The target was an Importin-5-like protein from Episquamata; importin-5 and its relatives carry cargo proteins into the nucleus. The stretch modelled here, which may be one domain of the protein, had the sequence MSSFNIFNIADWKCRHAGLMALSAIGEGCHQQMEGILNEIVNLVLLFLQDPHPRVRYAACNAIGQMATDFAPGFQKKFHEKVIAALLQTMEDQGNQRVQAHAAAALINFTEDCPKSLLIPYLDTLVKHLHSIMVLKLQELIEKGTKLVLEQVVTSIASVADTAEEKFVPYYDLFMPSLKHIVENAVQKELRLLRGKTIECISLIGLAVGKEK

The starting design was a 65-residue minibinder of two helices followed by a long acidic loop, with the sequence MRRRMTRSEFYSKASKFFKRLAEAVSNGDKEKIEELFIAFFKLAAKYFEQNEDDDDDDDDDDDDQ

Predicted starting complex, target first:
Amino acid sequence: MSSFNIFNIADWKCRHAGLMALSAIGEGCHQQMEGILNEIVNLVLLFLQDPHPRVRYAACNAIGQMATDFAPGFQKKFHEKVIAALLQTMEDQGNQRVQAHAAAALINFTEDCPKSLLIPYLDTLVKHLHSIMVLKLQELIEKGTKLVLEQVVTSIASVADTAEEKFVPYYDLFMPSLKHIVENAVQKELRLLRGKTIECISLIGLAVGKEK
Amino acid sequence: MRRRMTRSEFYSKASKFFKRLAEAVSNGDKEKIEELFIAFFKLAAKYFEQNEDDDDDDDDDDDDQ
């Protein structure tokens, strides 16, 4: 029986600060954190459901930074929980900044993920990323919003780069939309999106080879 | 009576926190683990509240507007 839990901290700024601290100190406290990483990850995953959106995206940041700082052991140990949680968070339409930070964490996770570990998740990742890309492309057209789309395009690139030739079956799913973005996102404010999309096309091409 | 905590001072306190947390985990002391995380979050709040404009890896948030 616990008299307290961490959600008893009523001030969201305190909850946010704790998660940002966990994000920031992995290099400086690497050895100390590595030995208790399971406890830290289990705690951080709970905050993905926090009522305050800034706490939720701070939890995403912590996951992403730990995925980098403790790779590849982080991926080997936590892939099932973390992939599921990040994909769920990316699909939450309630806050675009939270969605973007979840995608950024997925980028970090997949960049350092062993290829063989990623392969069983490819269908799931691709389906989620494609679905979100379609929705966010429509939002770009209707409202001019680009934040989540930029991160989703980068996530697709990271998955393709890590999966290499195993990405071949998904090439035709993504290339029409990616080419459409490059051809039509020519305004100055879309320069970053266009650049990320060109990079994504290039990485997919490298991954699948000249055959496509 | 609030003083600015330096980055070095914060990291020193964080390192001591993680050492204590590792001991609590080794002992299976779930209540102590929760108490330590709560204390760490309060320590972090003190540090980051004083440094809101200088958050370490938060550059993207400062750029966006």

Every structure and every outcome described here was computed, and none was measured in the laboratory. In the starting model, the binder's two helices lay against a largely helical surface of the target. Phe18 of the first binder helix sat among target residues Leu22, Ile25, Cys29, Gln32, Met33 and Ile36. From the second helix, Phe37 met Glu39, Ile40 and Leu43, Phe40 met Ala21, Leu22 and Ile25, and Phe41 was surrounded by Ile6, Cys14, Arg15, Gly18, Leu19, Leu43 and Phe47. Polar contacts lay around this greasy core: the side chain of Tyr11 hydrogen-bonded to the backbone of target Ala24, Ser15 hydrogen-bonded to Gln32, and Asp61 in the loop formed a salt bridge with Arg97. This design served as the first template.

The first design carried F41M, a mutation in the second helix at the phenylalanine with the most target contacts. The calculation disfavored it, and the template was kept. Met41 still reached Ile6, Gly18 and Phe47 and gained Ile9, but lost Cys14, Arg15, Leu19 and Leu43. A flexible, non-aromatic side chain probably filled this pocket less completely than the phenyl ring.

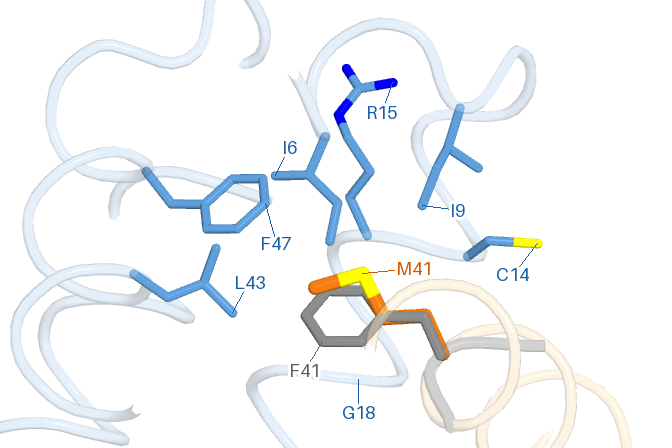
Close-up of F41M, with the old side chain in gray, the new one in orange and target residues including Ile6, Arg15, Gly18 and Phe47 in blue. These views use one predicted model apiece and draw its polar contacts as dashes; the text goes by what most predictions agree on, which may be fewer bonds.

The next design tested F48Y, near the end of the second helix, where Phe48 touched target residues Ala17, Met20 and Ala21. Predicted binding was essentially unchanged, so the template stayed as it was. Tyr48 kept Ala17 and Ala21 but lost Met20. The aromatic ring was retained, which may be why the added hydroxyl cost so little.

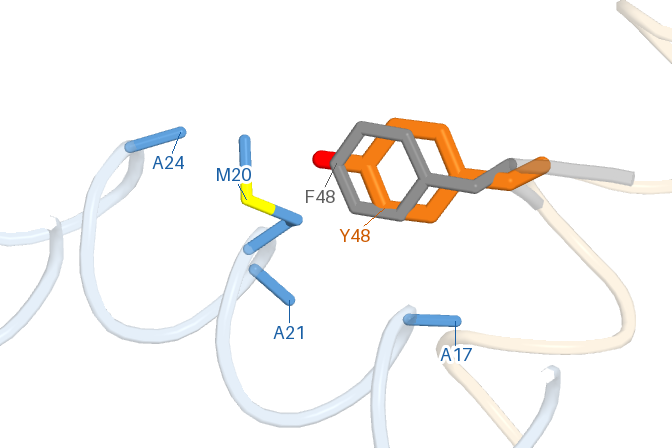
Close-up of F48Y beside target residues Ala17, Met20, Ala21 and Ala24.

Two mutations in the first helix were then combined, Y11Q + F18W. Tyr11 supplied the hydrogen bond to the backbone of Ala24 and packed on Ile25 and Gly28, while Phe18 filled its pocket from Leu22 to Ile36. Computed binding went down, and neither change was carried forward. Gln11 retained only a faint contact with Gly28, whereas Trp18 kept all of the old contacts and added Ile40. The contacts point towards the loss at position 11, but the two effects were not separated.

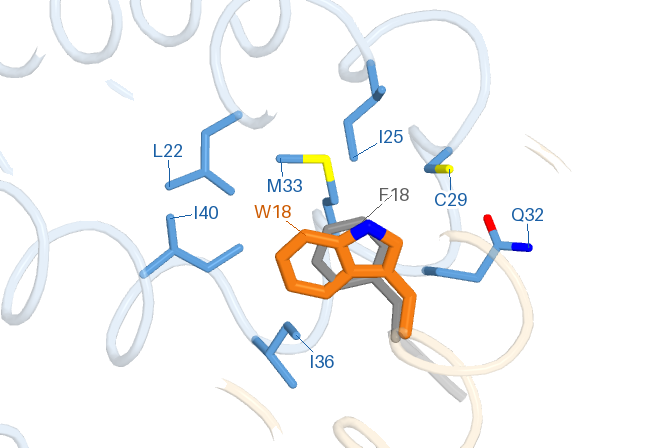
Close-up of F18W among target residues Leu22, Ile25, Cys29, Met33, Ile36 and Ile40.

I38V + F48Y came next, both in the second helix. Ile38 had packed on target Asn5 and Ile6, and Phe48 on Ala17, Met20 and Ala21. The calculation hardly distinguished this design from the template, which was retained. Val38 gave up Asn5 but held Ile6, and Tyr48 kept all three of its neighbors. Both replacements were conservative, which fits the flat result.

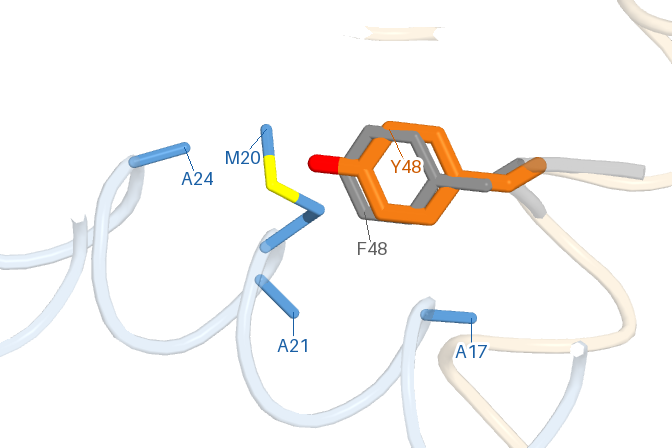
Close-up of F48Y, made together with I38V, near target residues Ala17, Met20 and Ala21.

In A22G + F41G, two side chains were cut back to glycine. Ala22 had only grazed target Ile36, while Phe41 held its large hydrophobic pocket. The pair was strongly disfavored, and the template stood. Gly41 kept only slight contacts with Cys14, Ala17 and Gly18, and the whole binder shifted in the model. Removing the phenyl ring probably left the pocket largely empty, though a share of the loss may belong to A22G.

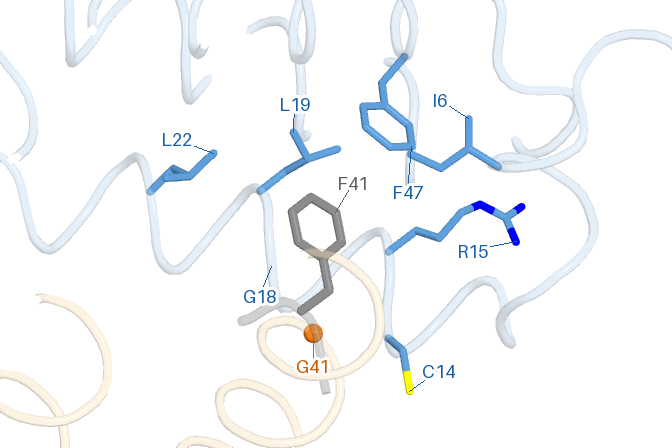
Close-up of F41G, made together with A22G, facing target residues Ile6, Cys14, Arg15, Gly18, Leu19 and Phe47.

A44M enlarged a small residue of the second helix that packed on target Ala17. Predicted binding was reduced, so alanine remained in the template. Met44 reached Gly18 and Ala21 instead, while contacts elsewhere were lost, from Val25 to Ile36 and from Phe48 to Met20. The longer side chain was probably too bulky for this close approach between the helices.

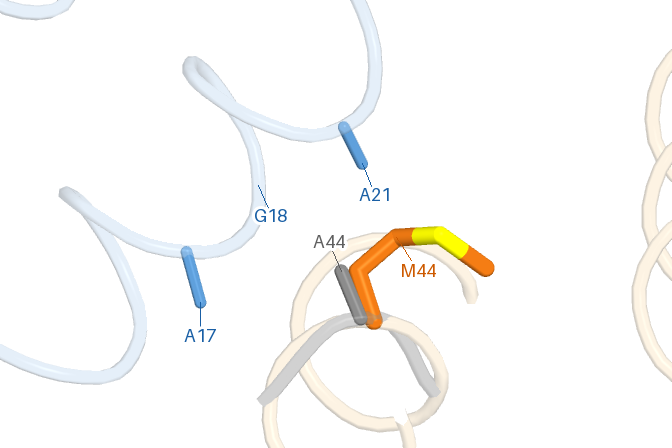
Close-up of A44M beside target residues Ala17, Gly18 and Ala21.

F41Y returned to the central pocket, adding a single hydroxyl to the ring that touched Ile6, Cys14, Arg15, Gly18, Leu19, Leu43 and Phe47. The calculation disfavored it heavily, and Phe41 was kept. Tyr41 could not be placed reliably in the model, so no contacts can be compared. A polar hydroxyl may be poorly accommodated in a pocket lined mostly by hydrophobic residues.

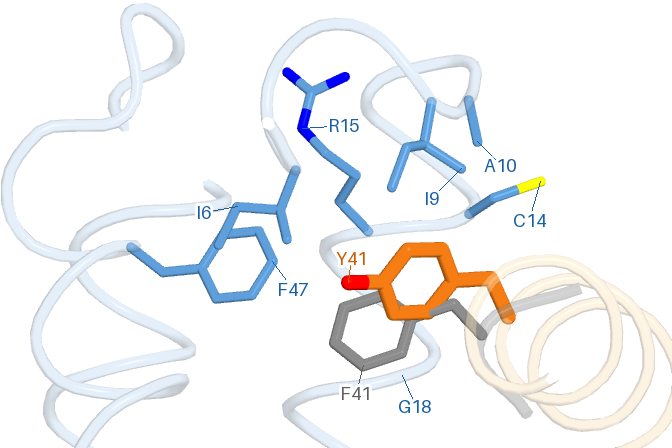
Close-up of F41Y near target residues Ile6, Ile9, Cys14, Arg15, Gly18 and Phe47.

F37L concerned the phenylalanine that packed on target Glu39, Ile40 and Leu43. Computed binding fell, and the mutation was dropped. Leu37 kept only Leu43, the binder shifted, and Glu34 and Ile38 lost their contacts with Asn5 and Ile6. The smaller, non-aromatic side chain probably covered too little of this surface.

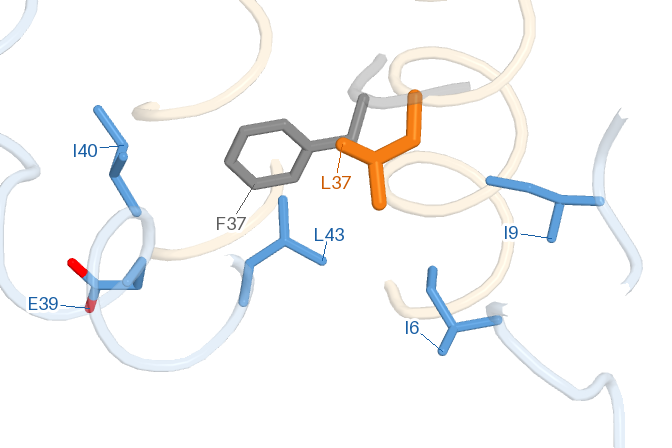
Close-up of F37L with target residues Ile6, Glu39, Ile40 and Leu43.

F41M + F48Y joined two mutations already tried singly, at the central pocket and at the Ala17, Met20 and Ala21 patch. The calculation again disfavored the design, leaving the template unaltered. Met41 retained Ile6, Arg15 and Phe47, and Tyr48 only Ala21. Since F48Y alone had been neutral, the loss was most likely due to the poorer filling by methionine.

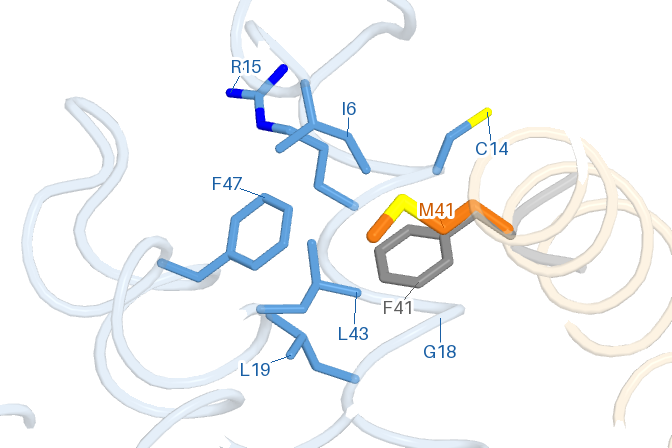
Close-up of F41M, made together with F48Y, among target residues Ile6, Arg15, Gly18, Leu43 and Phe47.

E34V + F41L replaced a charged residue that packed on target Asn5 and, once more, the central phenylalanine. Predicted binding was greatly reduced, and both residues stayed as they were. Val34 made no steady contact, Leu41 kept only Gly18, and the binder shifted. Leucine's smaller, non-aromatic side chain probably left much of the pocket unfilled, but the contribution of E34V remained unknown.

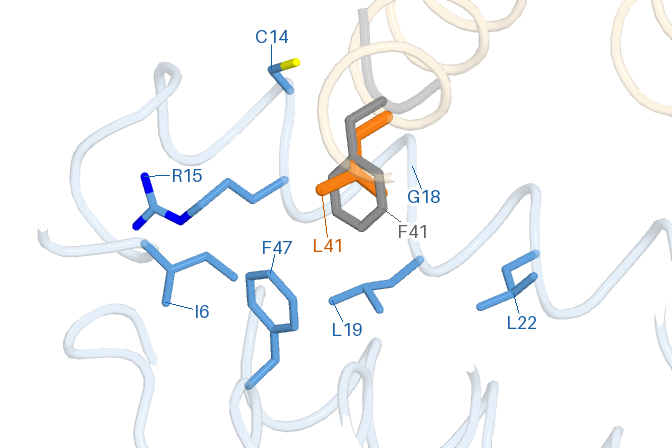
Close-up of F41L, made together with E34V, near target residues Ile6, Cys14, Gly18, Leu19 and Phe47.

F37R placed a positive charge where Phe37 had covered Glu39, Ile40 and Leu43. It was strongly disfavored, and phenylalanine was retained. Arg37 did form a salt bridge with Glu39 and packed on Phe4 and Leu43, yet the binder shifted and Ile38 lost Ile6. The new ion pair apparently did not repay the loss of hydrophobic packing.

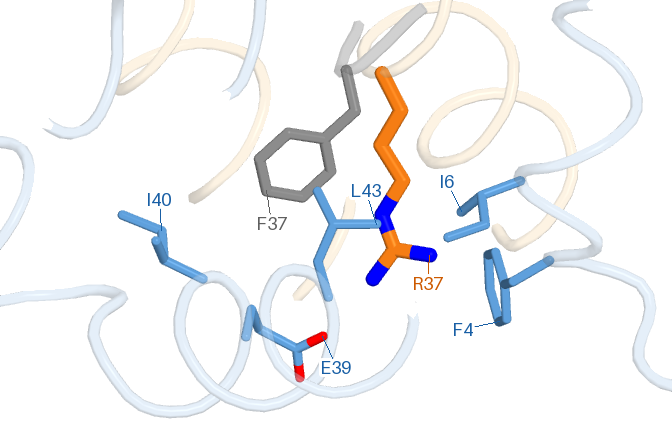
Close-up of F37R with target residues Phe4, Glu39, Ile40 and Leu43.

E34Q + A44Y removed the charge near Asn5 and put a large aromatic residue where Ala44 packed on Ala17. Computed binding dropped sharply, and the template was not changed. Neither new side chain could be placed reliably, so the contacts offer no explanation. Crowding by Tyr44 is a plausible cause, in line with A44M.

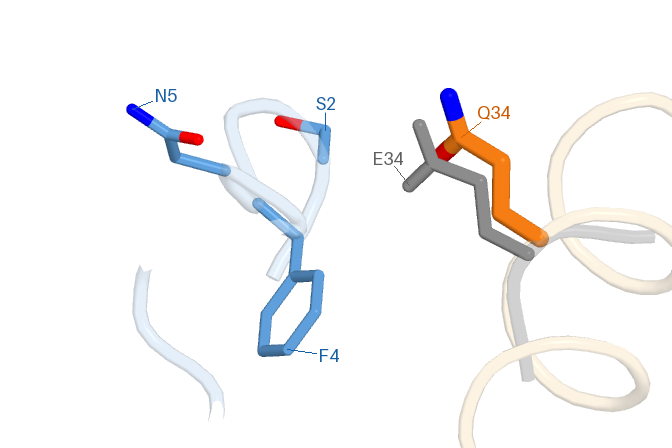
Close-up of E34Q, made together with A44Y, near target residues Ser2, Phe4 and Asn5.

L21I exchanged one aliphatic residue for its isomer in the first helix, where Leu21 packed on target Ile36. The calculation favored it, and L21I was carried into the template. Ile21 touched the same Ile36; nearby, Lys19 gained Gln32 while Val25 lost Ile36. These contacts do not clearly account for the gain, though the change in side-chain shape may have suited the site.

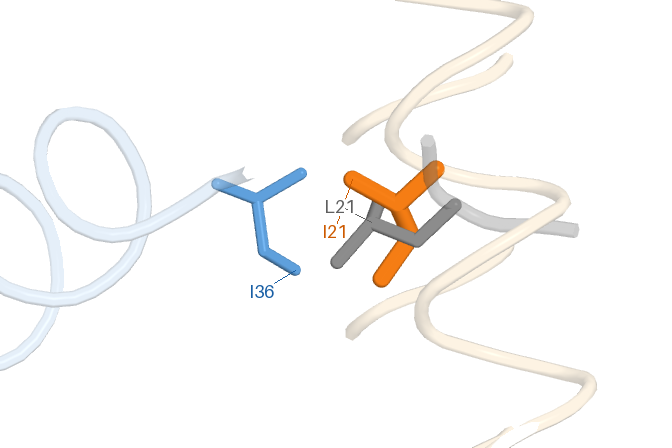
Close-up of L21I beside target residue Ile36.

On this new template, F41M + D55Y revisited the central pocket, where Phe41 now also touched Leu22, and altered Asp55, a loop residue without steady contact. Predicted binding was reduced, and neither mutation was kept. Tyr55 gained Met20, and the side chain of Glu34 hydrogen-bonded to the backbone of Ile6, but Met41 held only Ile6, Gly18 and Phe47. The new contacts evidently did not compensate, perhaps because methionine again filled the pocket less well.

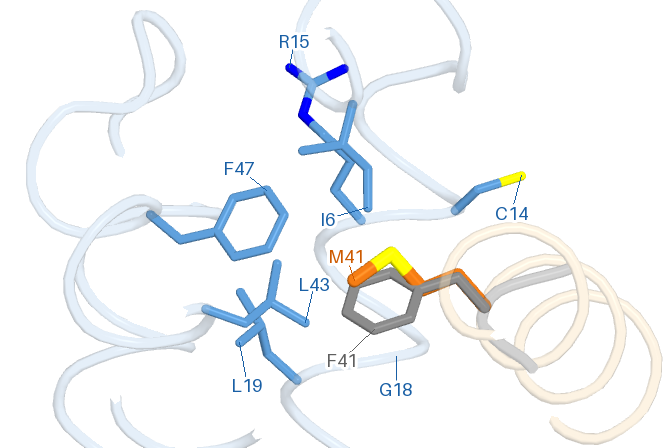
Close-up of F41M, made together with D55Y, among target residues Ile6, Cys14, Gly18, Leu43 and Phe47.

E34Q was then examined alone; in the current template, Glu34 packed on target Phe4. The calculation gave practically the same result as before, and glutamate was kept. Gln34 touched both Phe4 and Asn5. The negative charge therefore seemed to matter little here, as might be expected beside two uncharged residues.

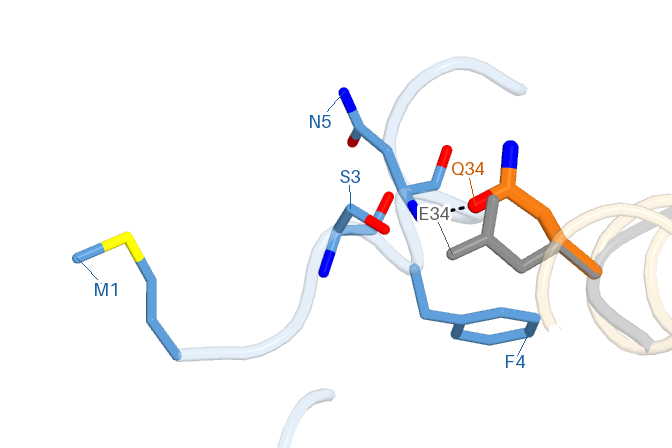
Close-up of E34Q near target residues Met1, Ser3, Phe4 and Asn5.

Y11I + D58E combined a change in the first helix with one in the loop. Tyr11 hydrogen-bonded through its side chain to the backbone of Ala24 and packed on Ile25 and Gly28; Asp58 had no steady contact. Computed binding went up, and both mutations entered the template. Ile11 packed on Gly28 and Cys29, the side chain of Arg7 took up a hydrogen bond to the backbone of Ala24, and Glu58 came loosely near Arg54. An aliphatic side chain probably suited the Gly28 and Cys29 surface, but the gain cannot be assigned to either mutation.

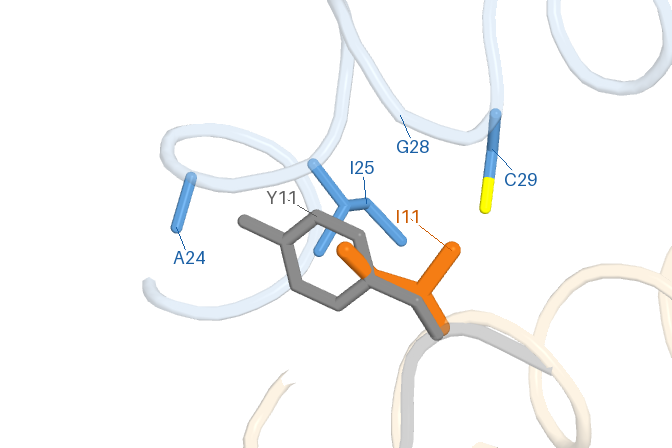
Close-up of Y11I, made together with D58E, beside target residues Ala24, Ile25, Gly28 and Cys29.

S15Q + F41M lengthened a polar residue that packed on target Gln32 and put methionine in the central pocket, where Phe41 now also met Ile9. Predicted binding was level with that of the template, which was retained. The side chain of Gln15 hydrogen-bonded to the backbone of Gly28 and packed on Cys29 and Gln32, while Met41 kept Cys14, Arg15, Gly18 and Phe47. The longer polar side chain may have offset the cost of methionine, although S15Q was never tested alone.

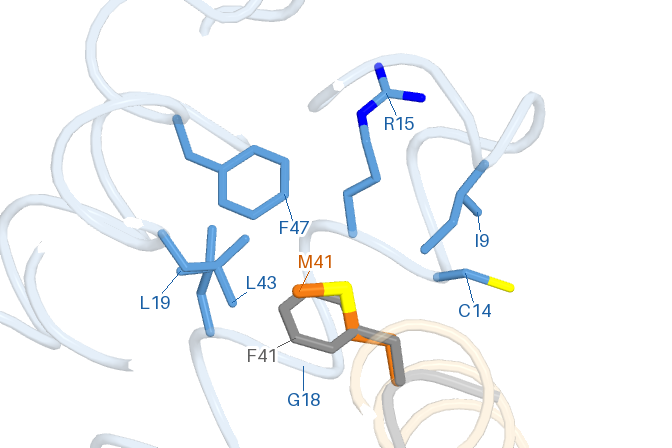
Close-up of F41M, made together with S15Q, among target residues Ile9, Cys14, Arg15, Gly18, Leu19 and Phe47.

The best design overall was therefore the template carrying L21I, Y11I and D58E, which the calculation favored by a large margin over the starting design; its sequence was MRRRMTRSEFISKASKFFKRIAEAVSNGDKEKIEELFIAFFKLAAKYFEQNEDDDDDEDDDDDDQ

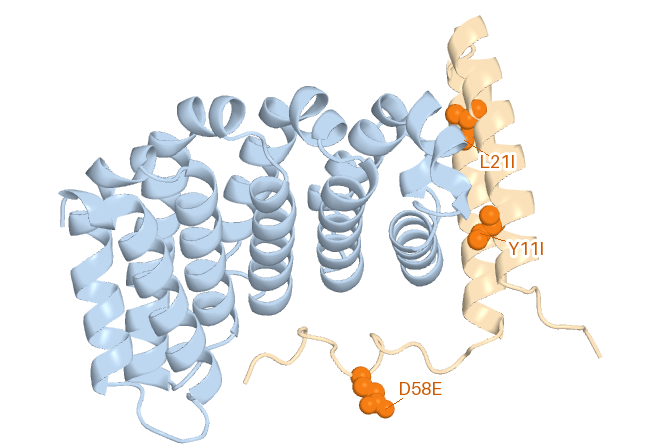
The whole final complex, with the target in pale blue, the binder in pale orange and the side chains that differ from the starting design as orange spheres.

Taken together, the predictions favored a binder that covers this target with large hydrophobic side chains from two helices. Position 41 carried the center of the interface and called for phenylalanine: methionine alone was worse, tyrosine alone much worse, and glycine and leucine did badly in combinations. Only alongside S15Q did methionine break even. Position 37, over Glu39, Ile40 and Leu43, also wanted phenylalanine, since neither the smaller leucine nor the charged arginine replaced it. Position 44 needed to stay small against Ala17; methionine was disfavored, and tyrosine fared badly in a pair whose other member, E34Q, was neutral when tested later.

Elsewhere there was more freedom. Phenylalanine and tyrosine were interchangeable at position 48, as were glutamate and glutamine at position 34. Isoleucine was preferred to leucine at position 21, against Ile36. It also appeared in the favored pair at position 11, over Gly28 and Cys29, though D58E may have contributed. For this surface, the predictions therefore favor keeping the aromatic residues at 37 and 41, avoiding polar or shortened replacements there, and avoiding bulk at 44.